An arginine stands on a helix of this target, and in the starting design two acidic side chains of the binder reach for it. Around it lie tyrosines and leucines, so the site mixes one strong positive charge with broad greasy and aromatic patches. The target is a bacterial DUF3800 domain-containing protein, and the binder is a nanobody. Every structure and every binding outcome described here is computed, not measured in an experiment. Whether any of these designs really binds is unknown.

Target sequence: MHAFNVYIDESGDEGFQFRDNNRGSSRWFVLSAAITRTDTDLETVKLVDRVRTQLGKPARADLHFRKLNHGQRLPYLAEISGAPLRTVSVLVHKPSLQSDAYSEKGLLYNYATRLLLERVSWLCRDARRDAQHKAKLIFSNRSNMSYTELCAYLARLQQRRDVRIDWSAVDCQNVAIFEHSKRMGLQIADAVASAVWSGVNPNGYGFTEPRYAEMLRRTMYRHKGARFGYGLKVLPAEIIANNPPPGADWLQGADWA

Starting design: QVQLQESGGGLVQAGGSLRLSCAASGTTFSLDLMGWYRQAPGKERELVAGILDDGYAGYADSVKSRFTISRDNAKNTVYLQMNSLKPEDTAVYYCAAVDAESSSRQYWGQGTQVTVSS

In silico complex, binder last:
Amino acid sequence: MHAFNVYIDESGDEGFQFRDNNRGSSRWFVLSAAITRTDTDLETVKLVDRVRTQLGKPARADLHFRKLNHGQRLPYLAEISGAPLRTVSVLVHKPSLQSDAYSEKGLLYNYATRLLLERVSWLCRDARRDAQHKAKLIFSNRSNMSYTELCAYLARLQQRRDVRIDWSAVDCQNVAIFEHSKRMGLQIADAVASAVWSGVNPNGYGFTEPRYAEMLRRTMYRHKGARFGYGLKVLPAEIIANNPPPGADWLQGADWA
Amino acid sequence: QVQLQESGGGLVQAGGSLRLSCAASGTTFSLDLMGWYRQAPGKERELVAGILDDGYAGYADSVKSRFTISRDNAKNTVYLQMNSLKPEDTAVYYCAAVDAESSSRQYWGQGTQVTVSS
């Protein structure tokens, strides 16, 4: 039976065409999970409804973080920060991979998905009240991957003994895909991914916005006090410590360890 | 240091097949992504196919259904099976590998010539 719902969405594109002045493909790709306990999952619906009211939006408005202005984003993130949920994000700095081979269809997304599911499985394994309970995986619908392709990839991963996913904690037999508007948890996952992405991905003037990710810090999965490698998985793994990209040096702060 | 050695290139008639191999040596860690690039005279190098260490593969549109990439992690070797070869496939083929977890280095082989005669 499912003890958790795991809502997964991304921010940034999968392209490797980097042009002057931060034009072209995004520099960062972010894949995020918002994780709720099944018995409190209704709090996601209540959360989004409160935000709609605070922002003066219609009762069924679809909240897209990227379409909100700064003043609208702050109350949304404040609600998420106080909610009974945890987050995991995989952050990929595409230029530092020094390979455009990840631009082939689905390679980057699938690699990020494997890394995300490793950490999600560890969190759910350690947090569950019954060893037989699993997490329900709920992905945002995307035009360049079908349900069949996703299920085939997950089945491939299950055949490998060197993959670090704890399959006892996640249900890969009953994966769901929904449009963003159909699940309030997916709207929250969009906000998490976009907030983290905004903190690391420079705009056309070279600036990032770290305040959004800082507001979400308390939701991020920690294992033995550490977020890096757990609630924040950065690829390349050592880039923040050794040579942070422009606008990402705030992740070197002690509060992120 | 990681070294990549390609083999299996040569001259083949259109419609024929070749199998390229690339053996990696000098590593004690997993190479997350391996792949094949090609460069024809006077053209920019282009990605042909890539494969993750879990076996998930992607292909350029120009070679889809004709080429198959595979890897044997026990041998640290990647393969490119090239079928239904066309003169347009004539190029130097390069093996590449990435260690994204520790250093984000991309390693390159020396290249192997593939020539497809009409």
């Amino acid at each position: 039976m499912h003890a958790f719902n795991v809502y997964i969405d991304e921010s940034g594109d999968e392209g490797f065409q980097f042009r002057d002045n931060n034009r072209g493909s995004s520099r960062w790709f972010v894949l995020s999970a918002a994780i709720t306990r099944t018995d409190t999952d209704l709090e996601t619906v209540k959360l989004v409804d409160r935000v709609r009211t605070q922002l003066g939006k219609p009762a069924r408005a679809d909240l897209h973080f990227r379409k909100l202005n700064h003043g609208q984003r702050l109350p949304y993130l404040a609600e998420i920060s106080g909610a009974p949920l945890r987050t995991v994000s995989v952050l990929v700095h595409k230029p530092s991979l020094q390979s455009d081979a990840y631009s082939e269809k689905g390679l980057l997304y699938n690699y990020a998905t494997r890394l995300l599911l490793e950490r999600v499985s560890w969190l759910c394994r350690d947090a569950r009240r019954d060893a037989q309970h699993k997490a329900k995986l709920i992905f945002s619908n995307r035009s360049n991957m079908s349900y069949t392709e996703l299920c085939a990839y997950l089945a491939r991963l299950q055949q490998r003994r060197d993959v670090r996913i704890d399959w006892s904690a996640v249900d890969c037999q009953n994966v769901a895909i929904f449009e963003h508007s159909k699940r309030m948890g997916l709207q929250i996952a969009d906000a998490v991914a976009s907030a983290v992405w905004s903190g690391v991905n420079p705009n056309g003037y070279g600036f990032t916005e770290p305040r959004y990710a800082e507001m979400l810090r308390r939701t991020m999965y920690r294992h033995k006090g550490a977020r890096f490698g757990y609630g924040l998985k950065v690829l390349p793994a050592e880039i923040i410590a050794n040579n942070p990209p422009p606008g990402a040096d705030w992740l070197q702060g002690a509060d992120w360890a | 240091q990681v070294q990549l050695q390609e083999s299996g290139g040569g001259l083949v008639q259109a419609g024929g097949s070749l199998r390229l191999s690339c053996a990696a040596s000098g590593t004690t860690f997993s190479l997350d992504l391996m792949g094949w690039y090609r460069q024809a005279p006077g053209k920019e190098r282009e990605l042909v196919a890539g494969i993750l260490d879990d076996g998930y593969a992607g292909y350029a549109d120009s070679v889809k259904s004709r080429f198959t990439i595979s890897r044997d992690n026990a041998k640290n070797t990647v393969y490119l099976q090239m079928n239904s070869l066309k003169p347009e496939d004539t190029a130097v083929y390069y093996c590449a590998a990435v260690d994204a977890e520790s250093s984000s280095r991309q390693y390159w082989g020396q290249g192997t010539q593939v020539t497809v005669s009409s």

Residues are numbered sequentially along each chain as shown. The arginine is target R114, and binder D53 and D54, both in CDR2, form modelled salt bridges with it. Nearby, binder L52 and Y56 cover target L107, and Y56 also reaches N110 and Y153. CDR1 meets target A101, Y102 and Y111, while CDR3 runs along S96 to S99 and toward P236. The starting design is the first baseline; each candidate edits the current baseline and replaces it only if it ranks better.

Candidate 1: Q106Y

This edit changes Q106, near the end of CDR3, to tyrosine. In the baseline, Q106 lies against target Q98 and S99 and hydrogen-bonds to S99. The candidate ranks worse, so the baseline stays. The model gives no dependable placement for Y106, leaving its contacts unknown. A likely reason is size: the bulky ring may not fit where the amide serves a small polar serine.

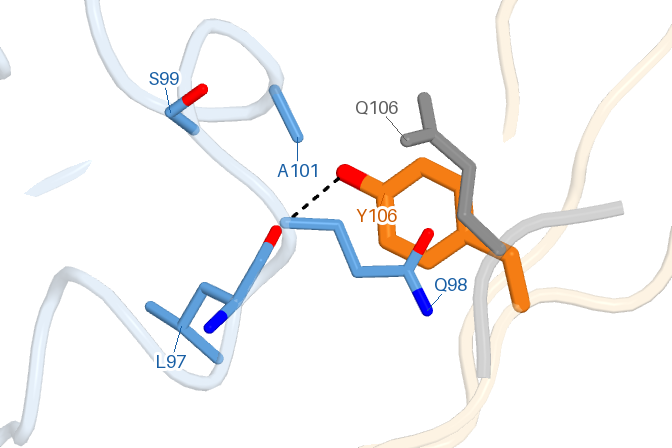
Close-up of Q106Y, with the old side chain in gray, the new one in orange and target residues L97, Q98, S99 and A101 in blue. Here and below, any dashes link polar atoms that lie close in one sampled model; the text counts only contacts that most of the models share.

Candidate 2: S104F

Also in CDR3, S104 becomes phenylalanine. The serine side chain hydrogen-bonds to the backbone of target S96 and L97 and rests against P236. The edit is predicted to be harmful, and the baseline is kept. F104 has no trustworthy modelled position. Phenylalanine cannot make the serine's side-chain hydrogen bonds, which probably contributes to the loss.

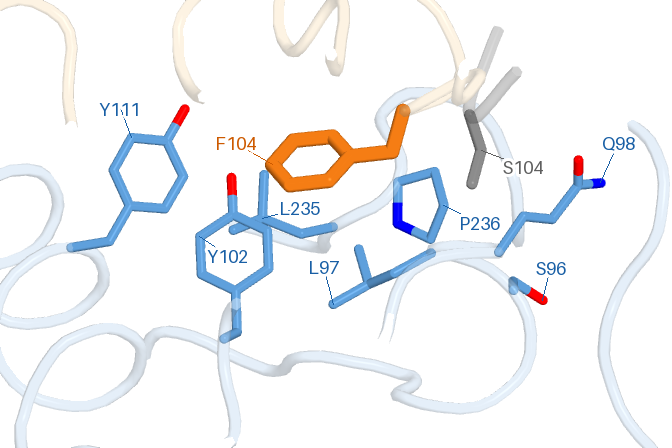
Close-up of S104F, with target residues S96, L97, Q98, Y102, Y111, L235 and P236.

Candidate 3: L52T/G58S

Two CDR2 edits come together here. L52 sits on target L107 and Y111, and threonine would be smaller and more polar. G58 only grazes E104 and L107, and serine adds a small side chain. The pair brings a predicted loss, and the baseline does not change. Neither new residue is placed with confidence. Losing greasy surface at position 52 may matter, but the two edits cannot be separated.

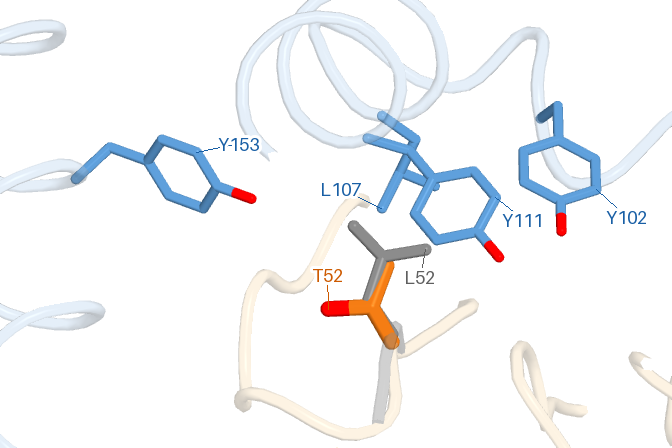
Close-up of L52T, laid onto the earlier design's pose, with target residues Y102, L107, Y111 and Y153.

Candidate 4: D53Y/V98F

D53, in CDR2, pairs its charge with target R114, while its backbone hydrogen-bonds to R160. V98, in CDR3, makes slight contact with L97, S99 and Y102. The edits turn them into tyrosine and phenylalanine. Together they rank worse, leaving the baseline in place. The model settles on no reliable position for either ring. Replacing D53 removes a negative charge that answers R114, a plausible cause, though V98F may share in the loss.

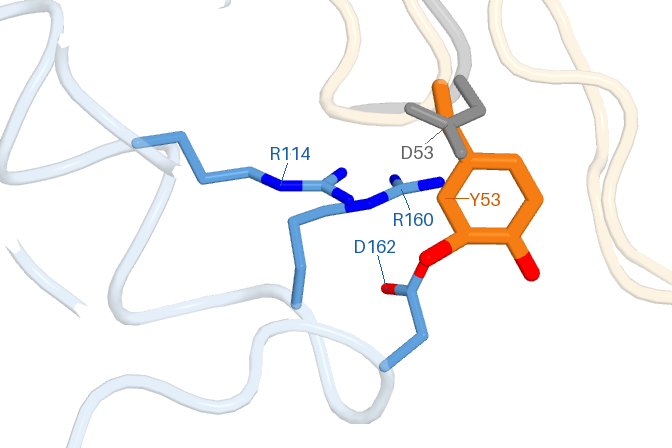
Close-up of D53Y, with target residues R114, R160 and D162.

Candidate 5: D32N

In CDR1, D32 hydrogen-bonds to target Y111 and lies against its side chain. This edit swaps the acid for the neutral amide of nearly the same size. The result is a large predicted gain, and D32N joins the baseline. N32 keeps its contact and hydrogen bond with Y111 and adds a hydrogen bond to Y102. An uncharged polar side chain may simply suit this pair of tyrosines better than a charged one.

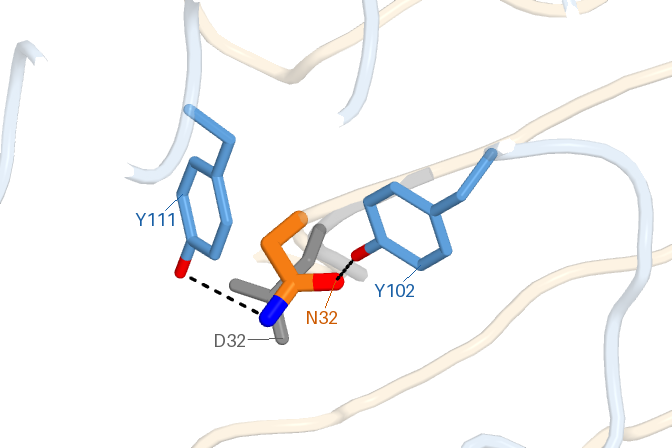
Close-up of D32N, with target residues Y102 and Y111.

Candidate 6: Y56F/D99R

Y56, in CDR2, covers target G106, L107, N110 and Y153, and its side chain hydrogen-bonds to the backbone of K105. The first edit keeps the ring but drops its hydroxyl. The second turns D99, a CDR3 residue with no steady target contact, into arginine. The pair is predicted to be helpful, and both edits are carried forward.

F56 holds the same four packing contacts without the hydrogen bond, and R99 still has no steady partner. Elsewhere, binder Y37 loses a hydrogen bond to S99, and Q106 loses its contact with Q98. The contacts therefore do not explain the gain, and neither edit can claim it.

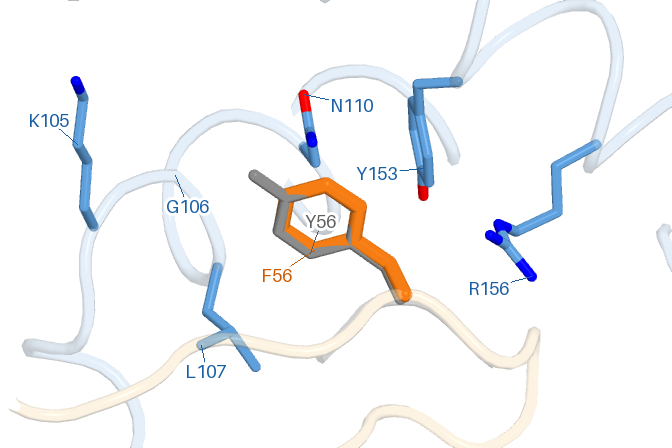
Close-up of Y56F, with target residues K105, G106, L107, N110, Y153 and R156.

Candidate 7: G58L

G58 returns, now edited alone to leucine. In the baseline this CDR2 glycine brushes target E104, K105 and L107. The outcome is a large predicted loss, so the baseline stands. L58 cannot be placed with any certainty. Since glycine has no side chain, the likely trouble is added bulk where binder and target already run close.

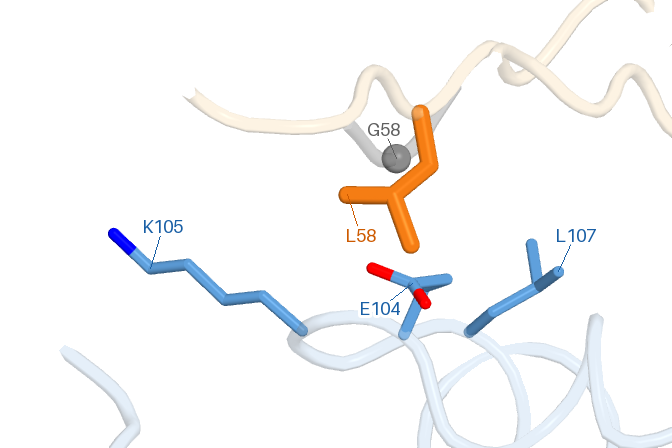
Close-up of G58L, with target residues E104, K105 and L107.

Candidate 8: F56Y/A100L

One edit restores tyrosine at position 56, where F56 covers target G106, L107, N110 and Y153. The other enlarges A100, a CDR3 alanine in light contact with Y102, L235 and P236, to leucine. This candidate ranks better and becomes the baseline.

Y56 keeps the ring contacts and regains hydrogen bonds to the backbone of K105 and to N110. L100 now rests on L97, Y111 and P236, and binder L52 also gains contact with Y102. Extra greasy surface and restored polar contacts both fit the improvement, but the candidate does not show how much each contributes.

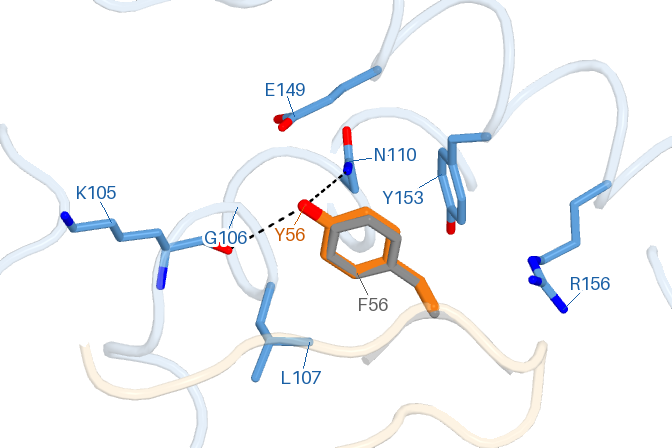
Close-up of F56Y, with target residues K105, G106, L107, N110, E149, Y153 and R156.

Candidate 9: G58N

Here G58 is changed alone to asparagine, a polar side chain rather than a greasy one. The glycine still has only light contact with target E104, K105 and L107. The candidate ranks far worse, and the baseline remains. No firm position emerges for N58. Polarity does not rescue the position, which again points to limited room for a side chain.

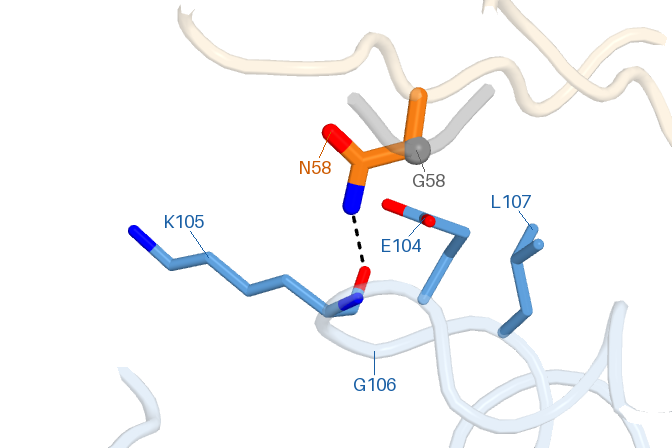
Close-up of G58N, with target residues E104, K105, G106 and L107.

Candidate 10: L33I/G50L

L33, in CDR1, sits against target A101 and Y102. Its edit to isoleucine keeps the size and greasiness but changes the branching. G50, in CDR2, lightly touches L107 and becomes leucine. Together the edits are predicted to be strongly harmful, and the baseline holds. The modelled positions of I33 and L50 are both uncertain. Changed shape at one site and added bulk at the other could each disturb the fit; this pair does not say which does.

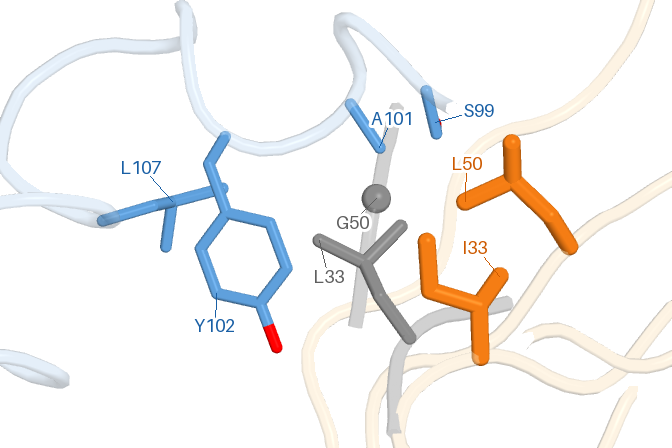
Close-up of L33I and G50L, with target residues S99, A101, Y102 and L107.

Candidate 11: G55D

G55, in CDR2, has only a passing contact with target R156. The edit gives it an acidic side chain, in a region rich in arginine. Even so, the predicted loss is large, and the baseline is unchanged.

This time the model does offer an interface. D55 forms a salt bridge with R160, binder L100 touches Y102, and binder E101 gains a hydrogen bond to Y111 and a salt bridge with K233. In exchange, N32 loses its hydrogen bond to Y102 and its contact with Y111, and D54 loses its packing against R114. Perhaps the new charge pairs do not repay those losses.

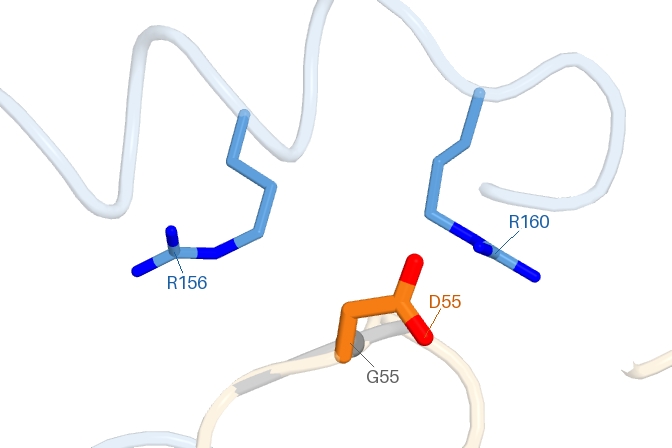
Close-up of G55D, with target residues R156 and R160.

Candidate 12: L52F/Y56D

Both edits fall in CDR2. L52 covers target Y102, L107 and Y111, and phenylalanine would put a larger ring there. Y56 spans G106, L107, N110 and Y153, with hydrogen bonds to N110 and the backbone of K105; aspartate would replace its ring with a small charged group. The pair ranks far worse, and the baseline survives. Neither replacement has a reliable pose. Losing the aromatic surface of Y56 is a reasonable suspect, but L52F is not cleared.

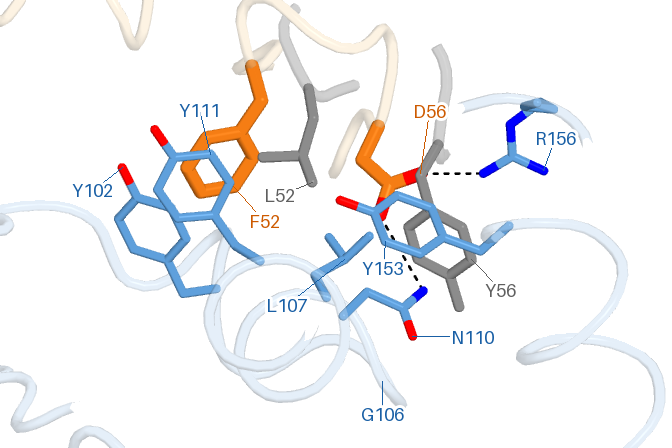
Close-up of L52F and Y56D, with target residues Y102, G106, L107, N110, Y111, Y153 and R156.

Candidate 13: G50D/V98Q

G50, in CDR2, skims target L107, and V98, in CDR3, rests on Y102. The edits introduce an acid at the first position and a longer polar amide at the second. They bring a large predicted loss, so the baseline goes on as before. The model is unsure where D50 and Q98 would lie. Adding polar groups beside L107 and the ring of Y102 may be costly, though the share of each edit is unknown.

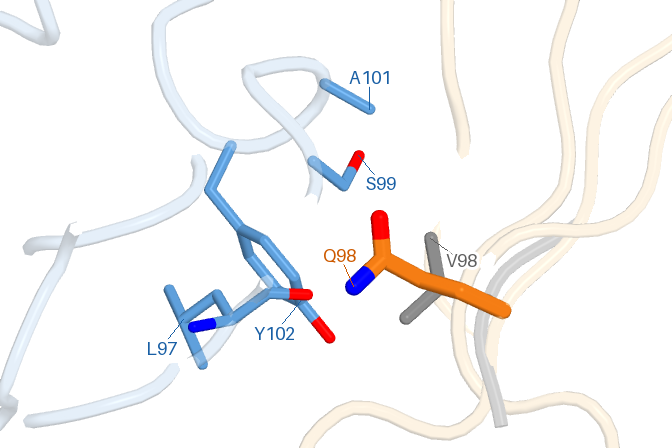
Close-up of V98Q, laid onto the earlier design's pose, with target residues L97, S99, A101 and Y102.

Candidate 14: L100Y

The CDR3 leucine at position 100, resting on target L97, Y111 and P236, is changed alone to tyrosine. This is predicted to be very harmful, and L100 stays in the baseline. Y100 gets no clear placement. Tyrosine is larger and more polar than leucine, so it may fit this greasy spot poorly.

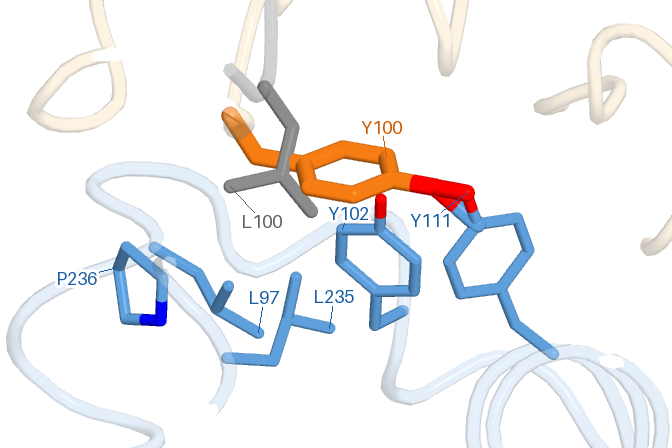
Close-up of L100Y, with target residues L97, Y102, Y111, L235 and P236.

Candidate 15: D53K/G55H

D53 still forms its salt bridge with target R114 and its backbone hydrogen bond to R160; lysine would reverse its charge. Close by in CDR2, G55 lightly meets R156 and becomes histidine. The double edit ranks far worse, and the baseline is retained. Both new side chains lack a credible position. Bringing a positive lysine toward R114 would likely cause repulsion, but G55H may also contribute.

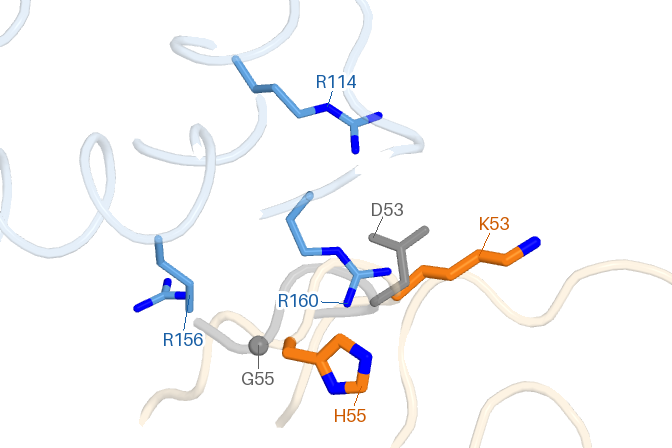
Close-up of D53K and G55H, with target residues R114, R156 and R160.

Candidate 16: L52W

L52 is now edited by itself, to tryptophan. The leucine touches target Y102, L107 and Y111. A large predicted loss follows, and the baseline keeps L52. W52 has no settled modelled pose. Its much larger ring system probably asks for more room than this part of the interface allows.

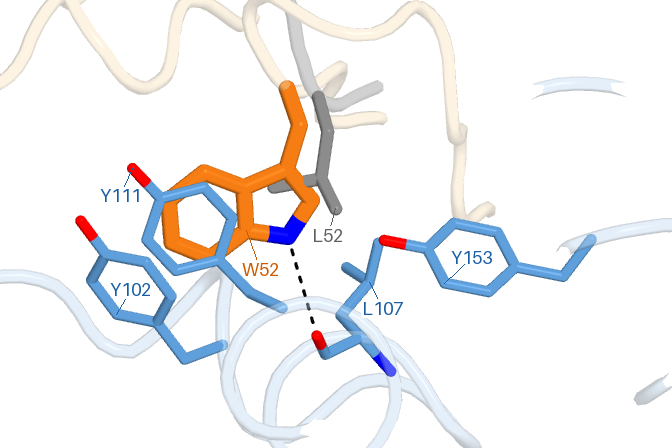
Close-up of L52W, with target residues Y102, L107, Y111 and Y153.

The overall best

The best-ranked design is the baseline set by F56Y/A100L. It differs from the start by D32N, D99R and A100L, with Y56 back to its original tyrosine, and it ranks far better than the start.

Final design: QVQLQESGGGLVQAGGSLRLSCAASGTTFSLNLMGWYRQAPGKERELVAGILDDGYAGYADSVKSRFTISRDNAKNTVYLQMNSLKPEDTAVYYCAAVRLESSSRQYWGQGTQVTVSS

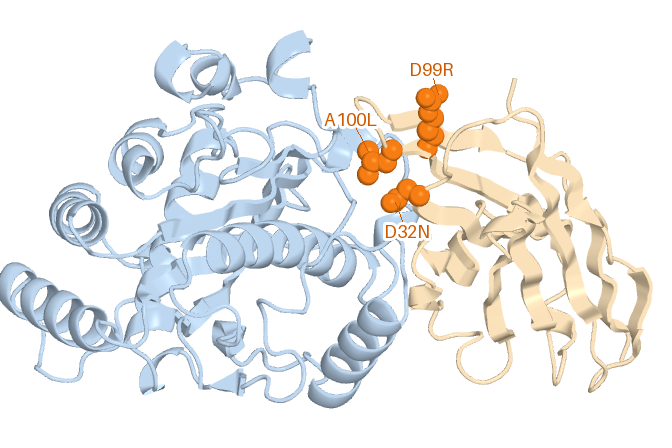
The whole final complex, with the target in pale blue, the binder in pale orange and the side chains that differ from the start as orange spheres.

What this target wants from a binder

The predictions favor an acidic pair facing target R114. Binder D53 and D54 fill that role in the final model; both candidates that replace D53 rank worse, though each carries a second edit, and D54 is never varied.

Beside target Y102 and Y111, they favor a neutral, polar side chain at position 32. D32N is the clearest lesson, because it is made alone and brings a large predicted gain.

In the greasy middle, leucine suits position 52: tryptophan alone is predicted to be harmful, while threonine and phenylalanine fail only in company. Leucine at position 100 also looks favorable against L97, Y111 and P236. It arrives alongside F56Y, but changing it alone to tyrosine ranks far worse. An aromatic ring at position 56 fits G106, L107, N110 and Y153; whether the hydroxyl matters stays open, since both tyrosine and phenylalanine appear in candidates that rank better.

Along S96 to S99, the predictions favor small or polar side chains that hydrogen-bond, as S104 and Q106 do, over large aromatic ones.

Glycine is the safer choice at positions 55 and 58, where single edits bring large predicted losses. Position 50 may be similar, but it changes only in pairs. The broader caution is that an added contact is not always a gain: G55D wins a modelled salt bridge and still ranks far worse.